User: The target is acyl carrier protein from Lentzea, and the binder is a nanobody.
Target sequence: MTTVPPPASDTVLAAVSESLLELLGLTELHPETELVDSGVLSSLAMVGLIAKLERRFDIRIGKDDLELTNFRTPLAITRLVSAKTAATSAG
Starting nanobody sequence: QVQLVESGGGLVQAGGSLRLSCAASGFTGNIISSAWYRQAPGKEREWVAAINKSGSSTRYADSVKGRFTISRDNAKNTVYLQMNSLKPEDTAVYYCNVLELTSSGYLRGYWGQGTQVTVSA

Predicted starting complex, target first:
């Protein structure tokens, strides 16, 4: 859980979720939807997602971040992005 | 019926200003975030700015920090983007986006139709 003063997670969750909805052609999703095990998030879609997130948040998602547990659900992706943006903001 | 109505786009000289508006109506769930995105020809839609429901948290893409300000008026259910010191690279279709959390716990994304912003040199 982050300690940033305003709750940045709402805006991050929203951006992550929109990226997923757009990429996957969906109109809705649950924040805990299994993306990887269900086959919904393919390897190619994951590459596209990473590129979107890096641009939208001005962050770097490196090889060490590419564990499937980080991409299992919209919430997991949100936590990864939030951690990356919090580190950037501290600079 | 859910509607997002954007306005305020147009043609402006470099260095000029525009204010975009996005009026939201018809939502039955909780709007957790409102955002502006933009898409230039031949590019992916990029996130520009976002604001949470209370207005206490705002976020900006690095390319617009210091020049653009996102704000909201919850009484009017309207989100604004004040764009100052506009540059030709800000030329794009600007889209309003709202993420709703339904009572069932699902996230739904909604988009406006877009408003064109053109910044001439």
């Amino acid at each position: 859980m982050t300690t940033v003063p305003p709750p940045a997670s709402d805006t991050v969750l929203a951006a992550v979720s929109e990226s997923l909805l757009e990429l996957l052609g969906l109109t809705e999703l649950h924040p805990e939807t299994e993306l990887v095990d269900s086959g919904v998030l393919s390897s190619l879609a994951m590459v596209g997602l990473i590129a979107k997130l890096e641009r939208r948040f001005d962050i770097r998602i490196g090889k060490d971040d590419l564990e499937l547990t980080n991409f299992r659900t919209p919430l997991a992706i949100t936590r990864l992005v939030s951690a990356k943006t919090a580190a950037t903001s501290a600079g | 019926q859910v509607q997002l109505v954007e306005s305020g786009g147009g043609l402006v000289q470099a260095g000029g200003s525009l204010r975009l508006s996005c009026a939201a109506s018809g939502f039955t769930g909780n709007i957790i975030s409102s955002a502006w995105y933009r898409q230039a020809p031949g590019k992916e839609r990029e996130w520009v700015a976002a604001i949470n429901k209370s207005g206490s948290s705002t976020r900006y893409a690095d390319s617009v920090k210091g020049r653009f300000t996102i704000s909201r008026d919850n009484a009017k259910n309207t989100v604004y983007l004040q764009m100052n010191s506009l540059k030709p690279e800000d030329t794009a279709v600007y889209y309003c986006n709202v993420l709703e959390l339904t009572s069932s716990g699902y996230l739904r994304g909604y988009w406006g139709q877009g408003t064109q912003v053109t910044v001439s040199a």
Both chains are numbered sequentially. The structures and binding effects discussed here are all computed, not measured, and may be wrong. If Ser104Pro and Tyr110Asp, both in CDR3, were made together on the starting design, would binding to the target suffer?

Expert: Yes, the prediction is that binding would suffer badly, so the starting design remains the best design so far. The model can't place the double variant on the target with any confidence. In the starting design, the binder's Ser104 only grazes the target's His30, and its Tyr110 only grazes Glu18. Asp110 would bring a negative charge near the negative Glu18, which may hurt, while proline could stiffen the loop. Because the two replacements come together, neither can be blamed alone.

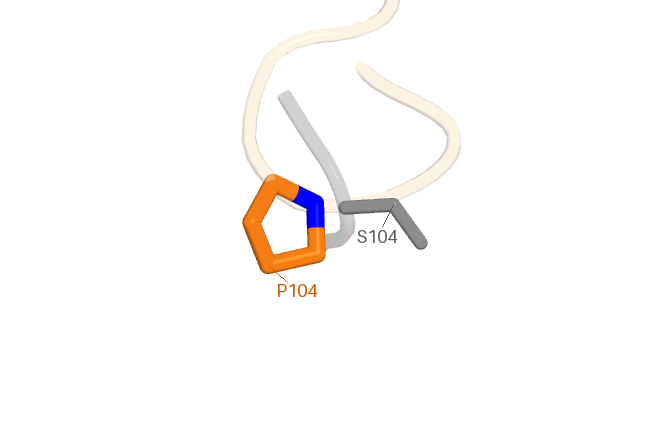
Ser104Pro, with the old side chain in gray and the new one in orange, laid onto the earlier design's pose, where no target residue (these would be blue) is close enough to be drawn. In every panel, a dashed line is a polar contact in that particular model; the text follows the consensus of the predictions, so the two can differ.

User: In terms of binding, is the Ser33Gln variant, changed in CDR1, an improvement or a regression over the best design so far?

Expert: A regression, and a large one by prediction; Ser33 stays. Ser33 is small and lightly touches the target's Asp10, Thr11 and Ala14. With glutamine there, no trustworthy pose emerges, so there are no new contacts to read. One plausible reason is that a longer, polar amide gains little beside the nonpolar Ala14.

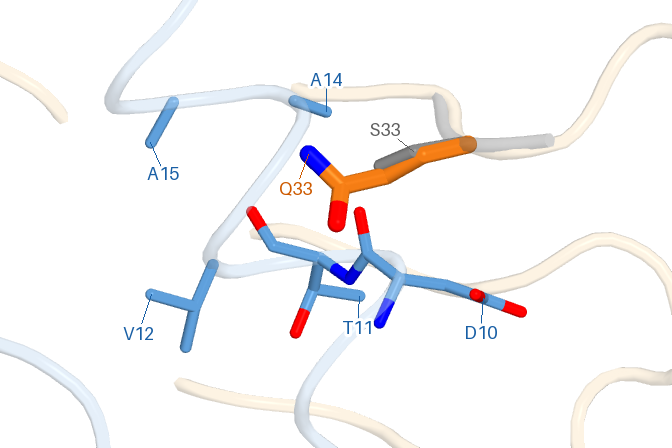
Ser33Gln laid onto the earlier design's pose, near the target's Asp10, Thr11 and Ala14.

User: After Ser33Gln and Tyr110Gln together, does the binder bind the target more or less avidly?

Expert: Much less avidly, according to the prediction, and neither replacement is kept. Again the model finds no pose it can stand behind. Tyr110 makes only slight contact with the target's Glu18, so little visible contact is at stake there. Ser33Gln alone is already predicted to be this damaging, so the pair reveals nothing definite about glutamine at 110.

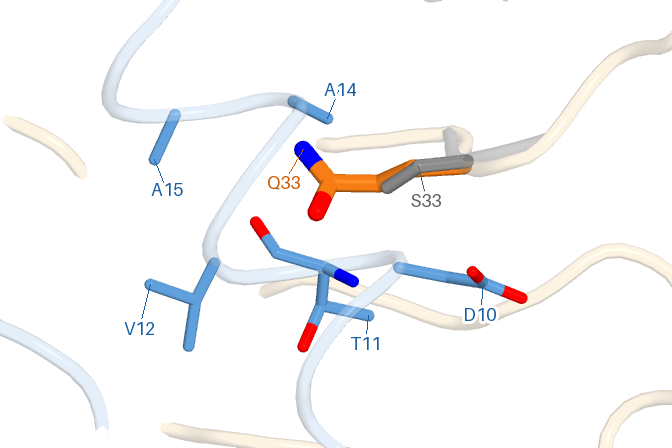
Ser33Gln from the double variant, laid onto the earlier design's pose near the target's Asp10, Thr11, Ala14 and Ala15.

User: Do Ala50Ile in CDR2 and Leu99Asp in CDR3, made together, make this binder a weaker binder of the target?

Expert: Yes, much weaker, as predicted, and the best design so far keeps Ala50 and Leu99. Ala50 rests against the target's Thr11, while Leu99 sits against Ala14, Ser17 and Glu18. The variant has no reliable pose. Asp99 would swap a nonpolar side chain for a negative charge beside Glu18, a likely source of repulsion. The bulkier Ile50 may contribute too, and this design can't separate them.

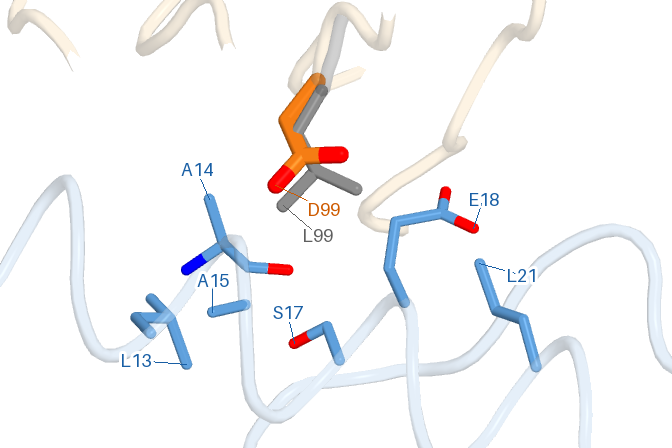
Leu99Asp laid onto the earlier design's pose, near the target's Ala14, Ser17 and Glu18.

User: What is the expected binding outcome of Leu107Met in CDR3?

Expert: Probably improved binding, by a clear margin, so Met107 is carried forward. Leu107 packs against the target's Leu13 and Pro31, and its backbone hydrogen-bonds with the backbone of Leu29. Met107 keeps all of that and also touches Ser17 and the side of Leu29. The likely benefit is reach: methionine is longer than leucine but still nonpolar, which suits this largely greasy patch.

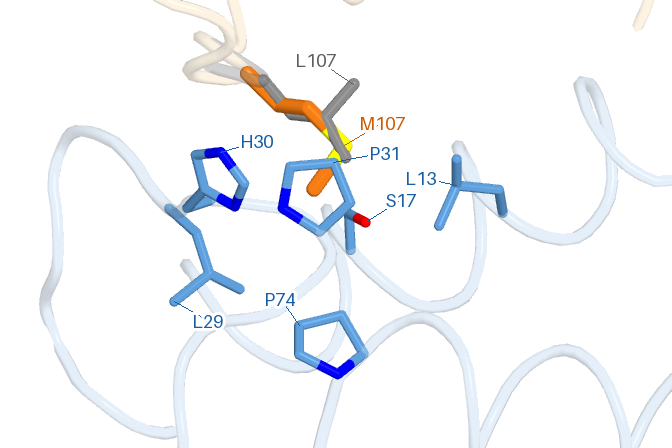
Leu107Met beside the target's Leu13, Ser17, Leu29 and Pro31.

User: If Leu99Ile were made on that design, would binding to the target suffer?

Expert: Yes, it is predicted to suffer severely, and Leu99 stays. In the best design so far, Leu99 packs on the target's Ala14 and Ser17. Isoleucine is just as nonpolar and about the same size, yet the model loses confidence in the whole pose. The contacts don't explain so large a drop. At most, they hint that the shape of the side chain matters here as well as its greasiness.

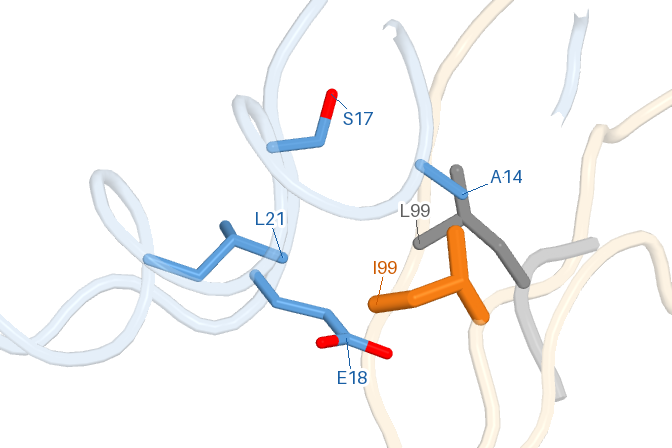
Leu99Ile near the target's Ala14, Ser17, Glu18 and Leu21.

User: In terms of binding, is the variant with Tyr106Ser and Arg108Asp, both in CDR3, an improvement or a regression over the best design so far?

Expert: A regression, predicted to be large; both original residues stay. Tyr106 lies against the target's Glu28, Leu29 and His30, and Arg108 forms a salt bridge with Glu28. No confident placement survives the change. Asp108 would turn an attraction to Glu28 into a repulsion, which probably hurts, but Ser106 also removes a large aromatic side chain, so the blame can't be divided.

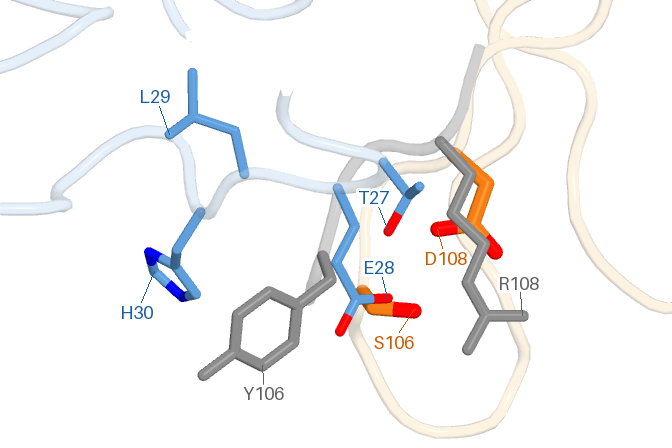
Tyr106Ser and Arg108Asp laid onto the earlier design's pose, near the target's Glu28, Leu29 and His30.

User: After Ser33Tyr, does the binder bind the target more or less avidly?

Expert: Far more avidly, the prediction suggests, and Tyr33 joins Met107 in the best design so far. Where Ser33 only skimmed the surface, Tyr33 packs on the target's Ala14, Ala15 and Glu18. Nearby, the binder's Ile32 now reaches Ala14, and Tyr37 packs on Glu18 and hydrogen-bonds to it. There are losses: Ala50 lets go of Thr11, and Asn97 gives up its hydrogen bond to Glu18. The binder's Asp62 also no longer sits close to the like-charged Asp58 of the target. The gain probably comes from a broad aromatic ring covering small alanines that serine could not.

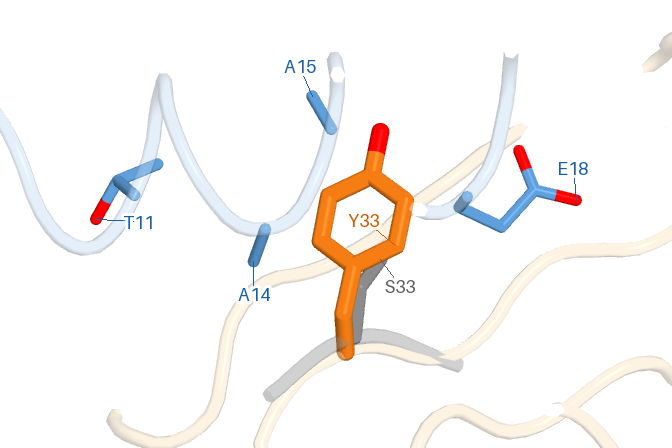
Ser33Tyr, with the old binder laid onto the new pose, near the target's Ala14, Ala15 and Glu18.

User: Do Ser57Phe in CDR2 and Met107Tyr in CDR3, made together, make this binder a weaker binder of the target?

Expert: No, a stronger one, by a clear predicted margin, and both replacements are carried forward. Ser57 only brushed the target's Thr11, whereas the binder's Phe57 packs on Pro7, Thr11 and the target's own Phe57. Met107 was touching Ser17 and Pro31; Tyr107 touches those plus Leu13 and Ala14, and keeps the backbone hydrogen bond with Leu29. Elsewhere, the binder's Arg59 shifts its packing from the target's Phe57 to Arg56, and Leu99 gains contact with Glu18. Both new rings add contact area, a likely help, but their shares can't be told apart.

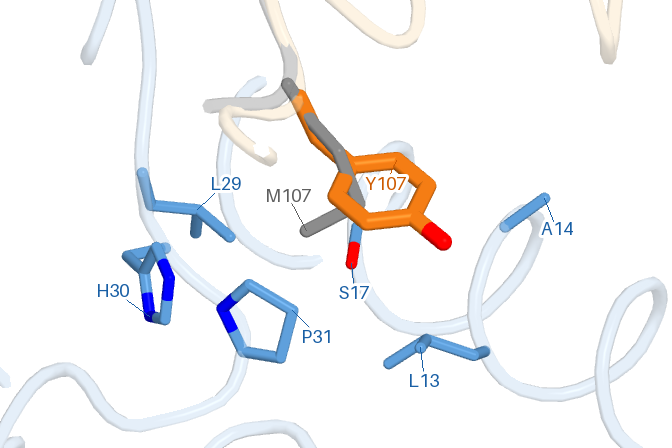
Met107Tyr beside the target's Leu13, Ala14, Ser17 and Pro31.

User: What is the expected binding outcome of Tyr106Leu?

Expert: Probably unchanged binding, so Tyr106 stays by default. Tyr106 touches the target's Glu28, Leu29 and His30, while Leu106 keeps only His30, and the neighboring Tyr107 loses Ala14. Fewer contacts with no predicted penalty suggests that the tyrosine's extra contacts add little here.

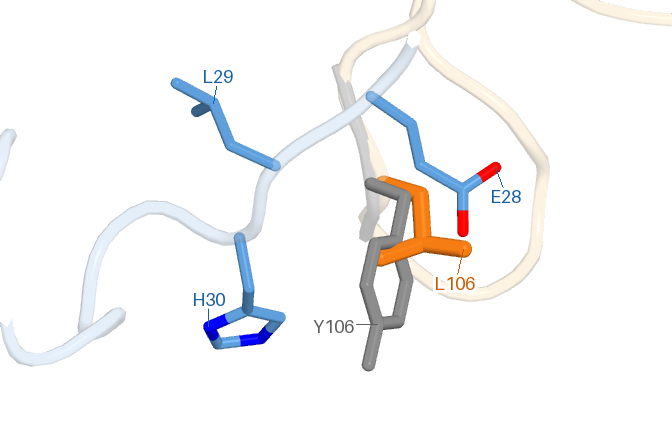
Tyr106Leu near the target's Glu28, Leu29 and His30.

User: If Tyr106Val were made instead, would binding to the target suffer?

Expert: No, it is predicted to hold about steady, and again the best design so far is left as it was. Val106 packs only on the target's Glu28, giving up Leu29 and His30. The binder's Arg59 also loses its hydrogen bond to the backbone of Arg56. As with leucine, a smaller nonpolar side chain seems to be enough at 106.

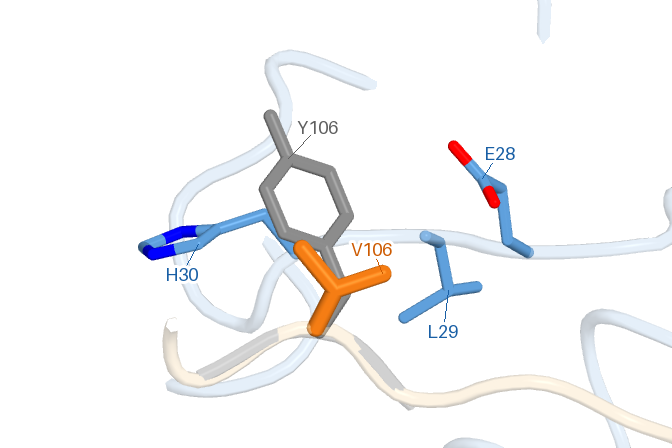
Tyr106Val near the target's Glu28, Leu29 and His30.

User: In terms of binding, is the Gly109Asp variant, changed in CDR3, an improvement or a regression over the best design so far?

Expert: A regression, and a large one as modelled; Gly109 stays. Glycine has no side chain to contribute, but its backbone hydrogen-bonds with the backbone of the target's Thr27. With aspartate, the model no longer settles on a dependable pose. The new negative charge may be unwelcome, since Thr27 is right next to Glu28.

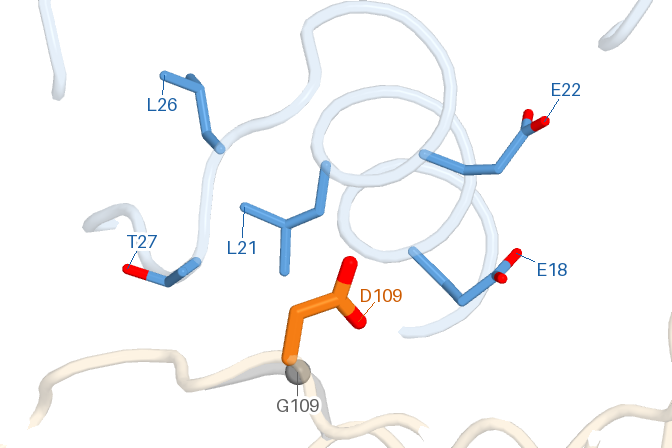
Gly109Asp laid onto the earlier design's pose, near the target's Glu22 and Thr27.

User: After Leu99Tyr, does the binder bind the target more or less avidly?

Expert: Much less avidly, by prediction, and Leu99 is retained. Leu99 packs on the target's Ala14 and Glu18. Tyr99 keeps Glu18 and picks up Leu21 but leaves Ala14, while the binder's Tyr37 and Asn97 both lose their packing on Glu18. The larger ring probably crowds its neighbors, so one new contact comes at the cost of several.

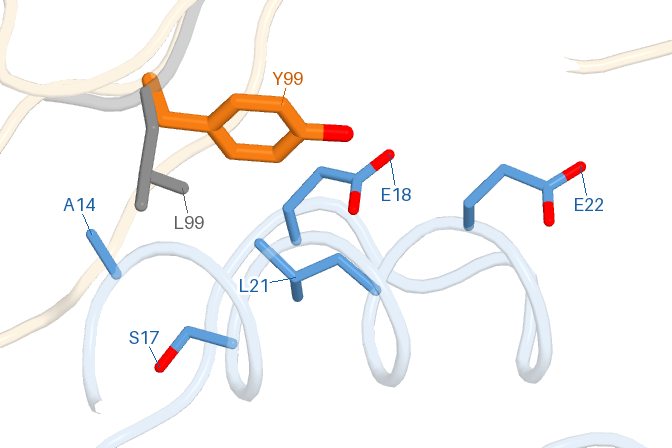
Leu99Tyr near the target's Ala14, Glu18 and Leu21.

User: Does Ser104Arg make this binder a weaker binder of the target?

Expert: No, binding is predicted to be about the same, and Ser104 is kept. Both serine and arginine merely graze the target's His30. The one listed loss is the hydrogen bond from the binder's Arg59 to the backbone of Arg56. Position 104 seems to lie at the edge of the interface, where even a long, charged side chain finds little to hold.

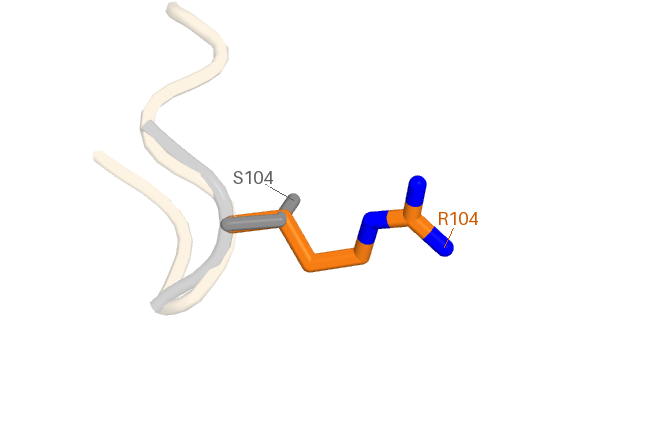
Ser104Arg, with no target residue close enough to be drawn.

User: What is the expected binding outcome of Phe57Ser and Tyr107Val together?

Expert: Probably much diminished binding, so Phe57 and Tyr107 both stay. Ser57 falls back to grazing the target's Thr11, losing Pro7 and the target's Phe57. Val107 holds on to Ser17 and the backbone hydrogen bond with Leu29 but drops Leu13, Ala14 and Pro31. The binder's Arg59 swings from Arg56 back to the target's Phe57. Lost nonpolar and aromatic contact is the likely cause, though the pair doesn't show which position matters more.

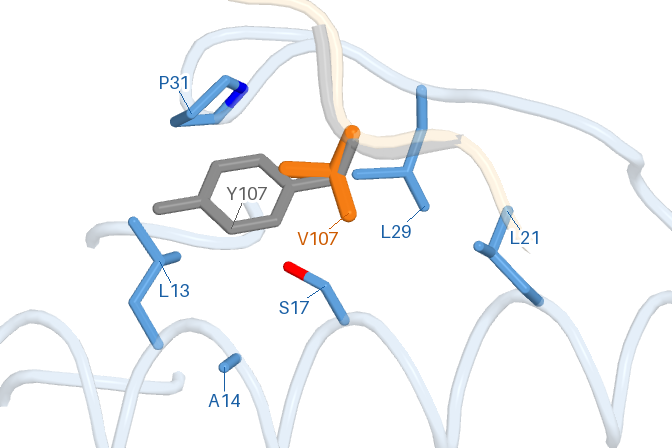
Tyr107Val beside the target's Leu13, Ala14, Ser17 and Pro31.

User: If Arg59Glu were made in CDR2, would binding to the target suffer?

Expert: Yes, the prediction is a plain loss, and Arg59 stays. Arg59 packs on the target's Arg56 and hydrogen-bonds to its backbone; Glu59 keeps the packing but not the hydrogen bond. That bond also disappears in the Tyr106Val and Ser104Arg designs at no predicted cost, so its loss alone is a weak explanation. Opposite charges might have been expected to favor glutamate beside Arg56, so the contacts leave this result partly unexplained.

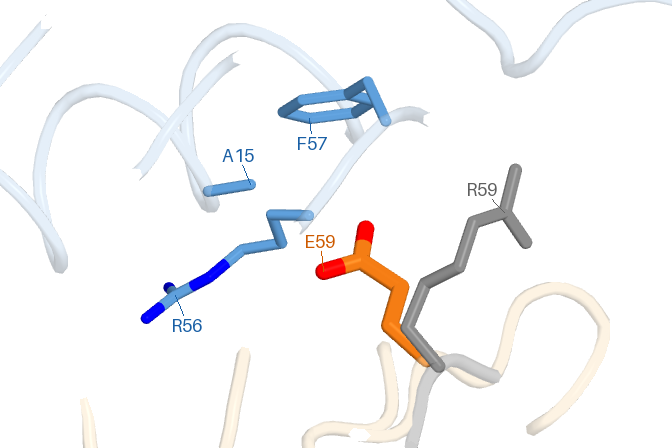
Arg59Glu near the target's Arg56 and Phe57.

User: In terms of binding, is the variant with Asn97Leu and Arg108Asn, both in CDR3, an improvement or a regression over the best design so far?

Expert: A regression, predicted to be large, and neither replacement is kept. Asn97 packs on the target's Glu18, which Leu97 only skims. Arg108 loses its salt bridge with Glu28, and Asn108 makes just slight contact with Thr27 and Glu28. The whole pose shifts, and Leu99 and Tyr106 lose contacts too. Losing the positive charge opposite Glu28 probably matters, but Asn97Leu may share the blame.

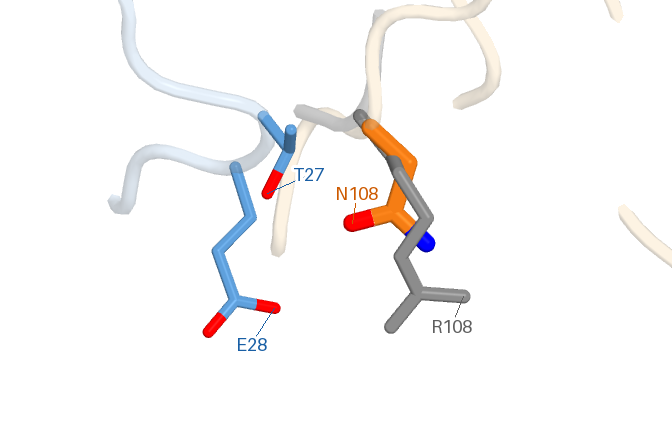
Arg108Asn near the target's Thr27 and Glu28.

User: Which design is the best overall, then?

Expert: The one carrying Ser33Tyr, Ser57Phe and Leu107Tyr, the last reached by way of methionine. It is predicted to bind far better than the starting nanobody, with a confidently modelled interface.
Final sequence: QVQLVESGGGLVQAGGSLRLSCAASGFTGNIIYSAWYRQAPGKEREWVAAINKSGSFTRYADSVKGRFTISRDNAKNTVYLQMNSLKPEDTAVYYCNVLELTSSGYYRGYWGQGTQVTVSA

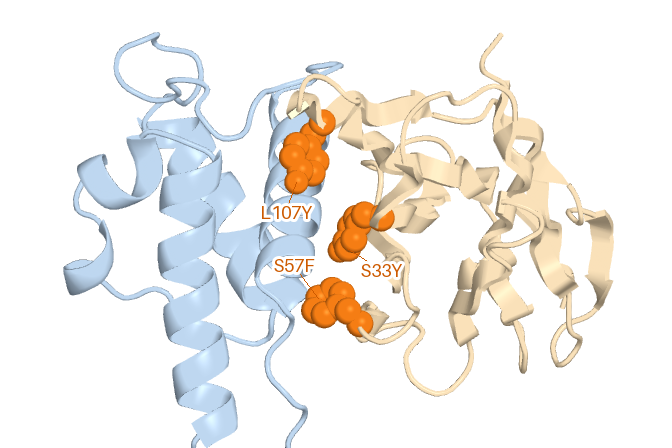
The whole final complex, with the target in pale blue, the binder in pale orange, and the side chains that differ from the start, Tyr33, Phe57 and Tyr107, as orange spheres.

User: What does this target want from a binder?

Expert: The predictions favor broad, mostly nonpolar contact with the target's helix around Leu13, Ala14, Ser17 and Glu18, flanked by charge pairing. Tyrosine at 33 is the best-supported choice, since it was tested alone; glutamine there is predicted to fail. At 107, a long or aromatic side chain that reaches Leu13, Ser17 and Pro31 looks best: methionine beat leucine by itself, while tyrosine's further gain came together with Phe57. That phenylalanine, set against Pro7, Thr11 and the target's Phe57, looks useful but was never isolated.

Leucine at 99 is worth keeping, because isoleucine and tyrosine each failed alone, and aspartate failed alongside another replacement. Arginine at 59 is favored over glutamate. Arginine at 108 makes sense opposite Glu28, though both designs that removed it changed another residue too. Glycine at 109 is preferred over aspartate.

There is more freedom at 106, where leucine and valine match tyrosine, and at 104, where arginine changes little. The main thing to avoid is added negative charge near Glu18 and Glu28: every design that tried it is predicted to do far worse, though only Gly109Asp did so as a single replacement.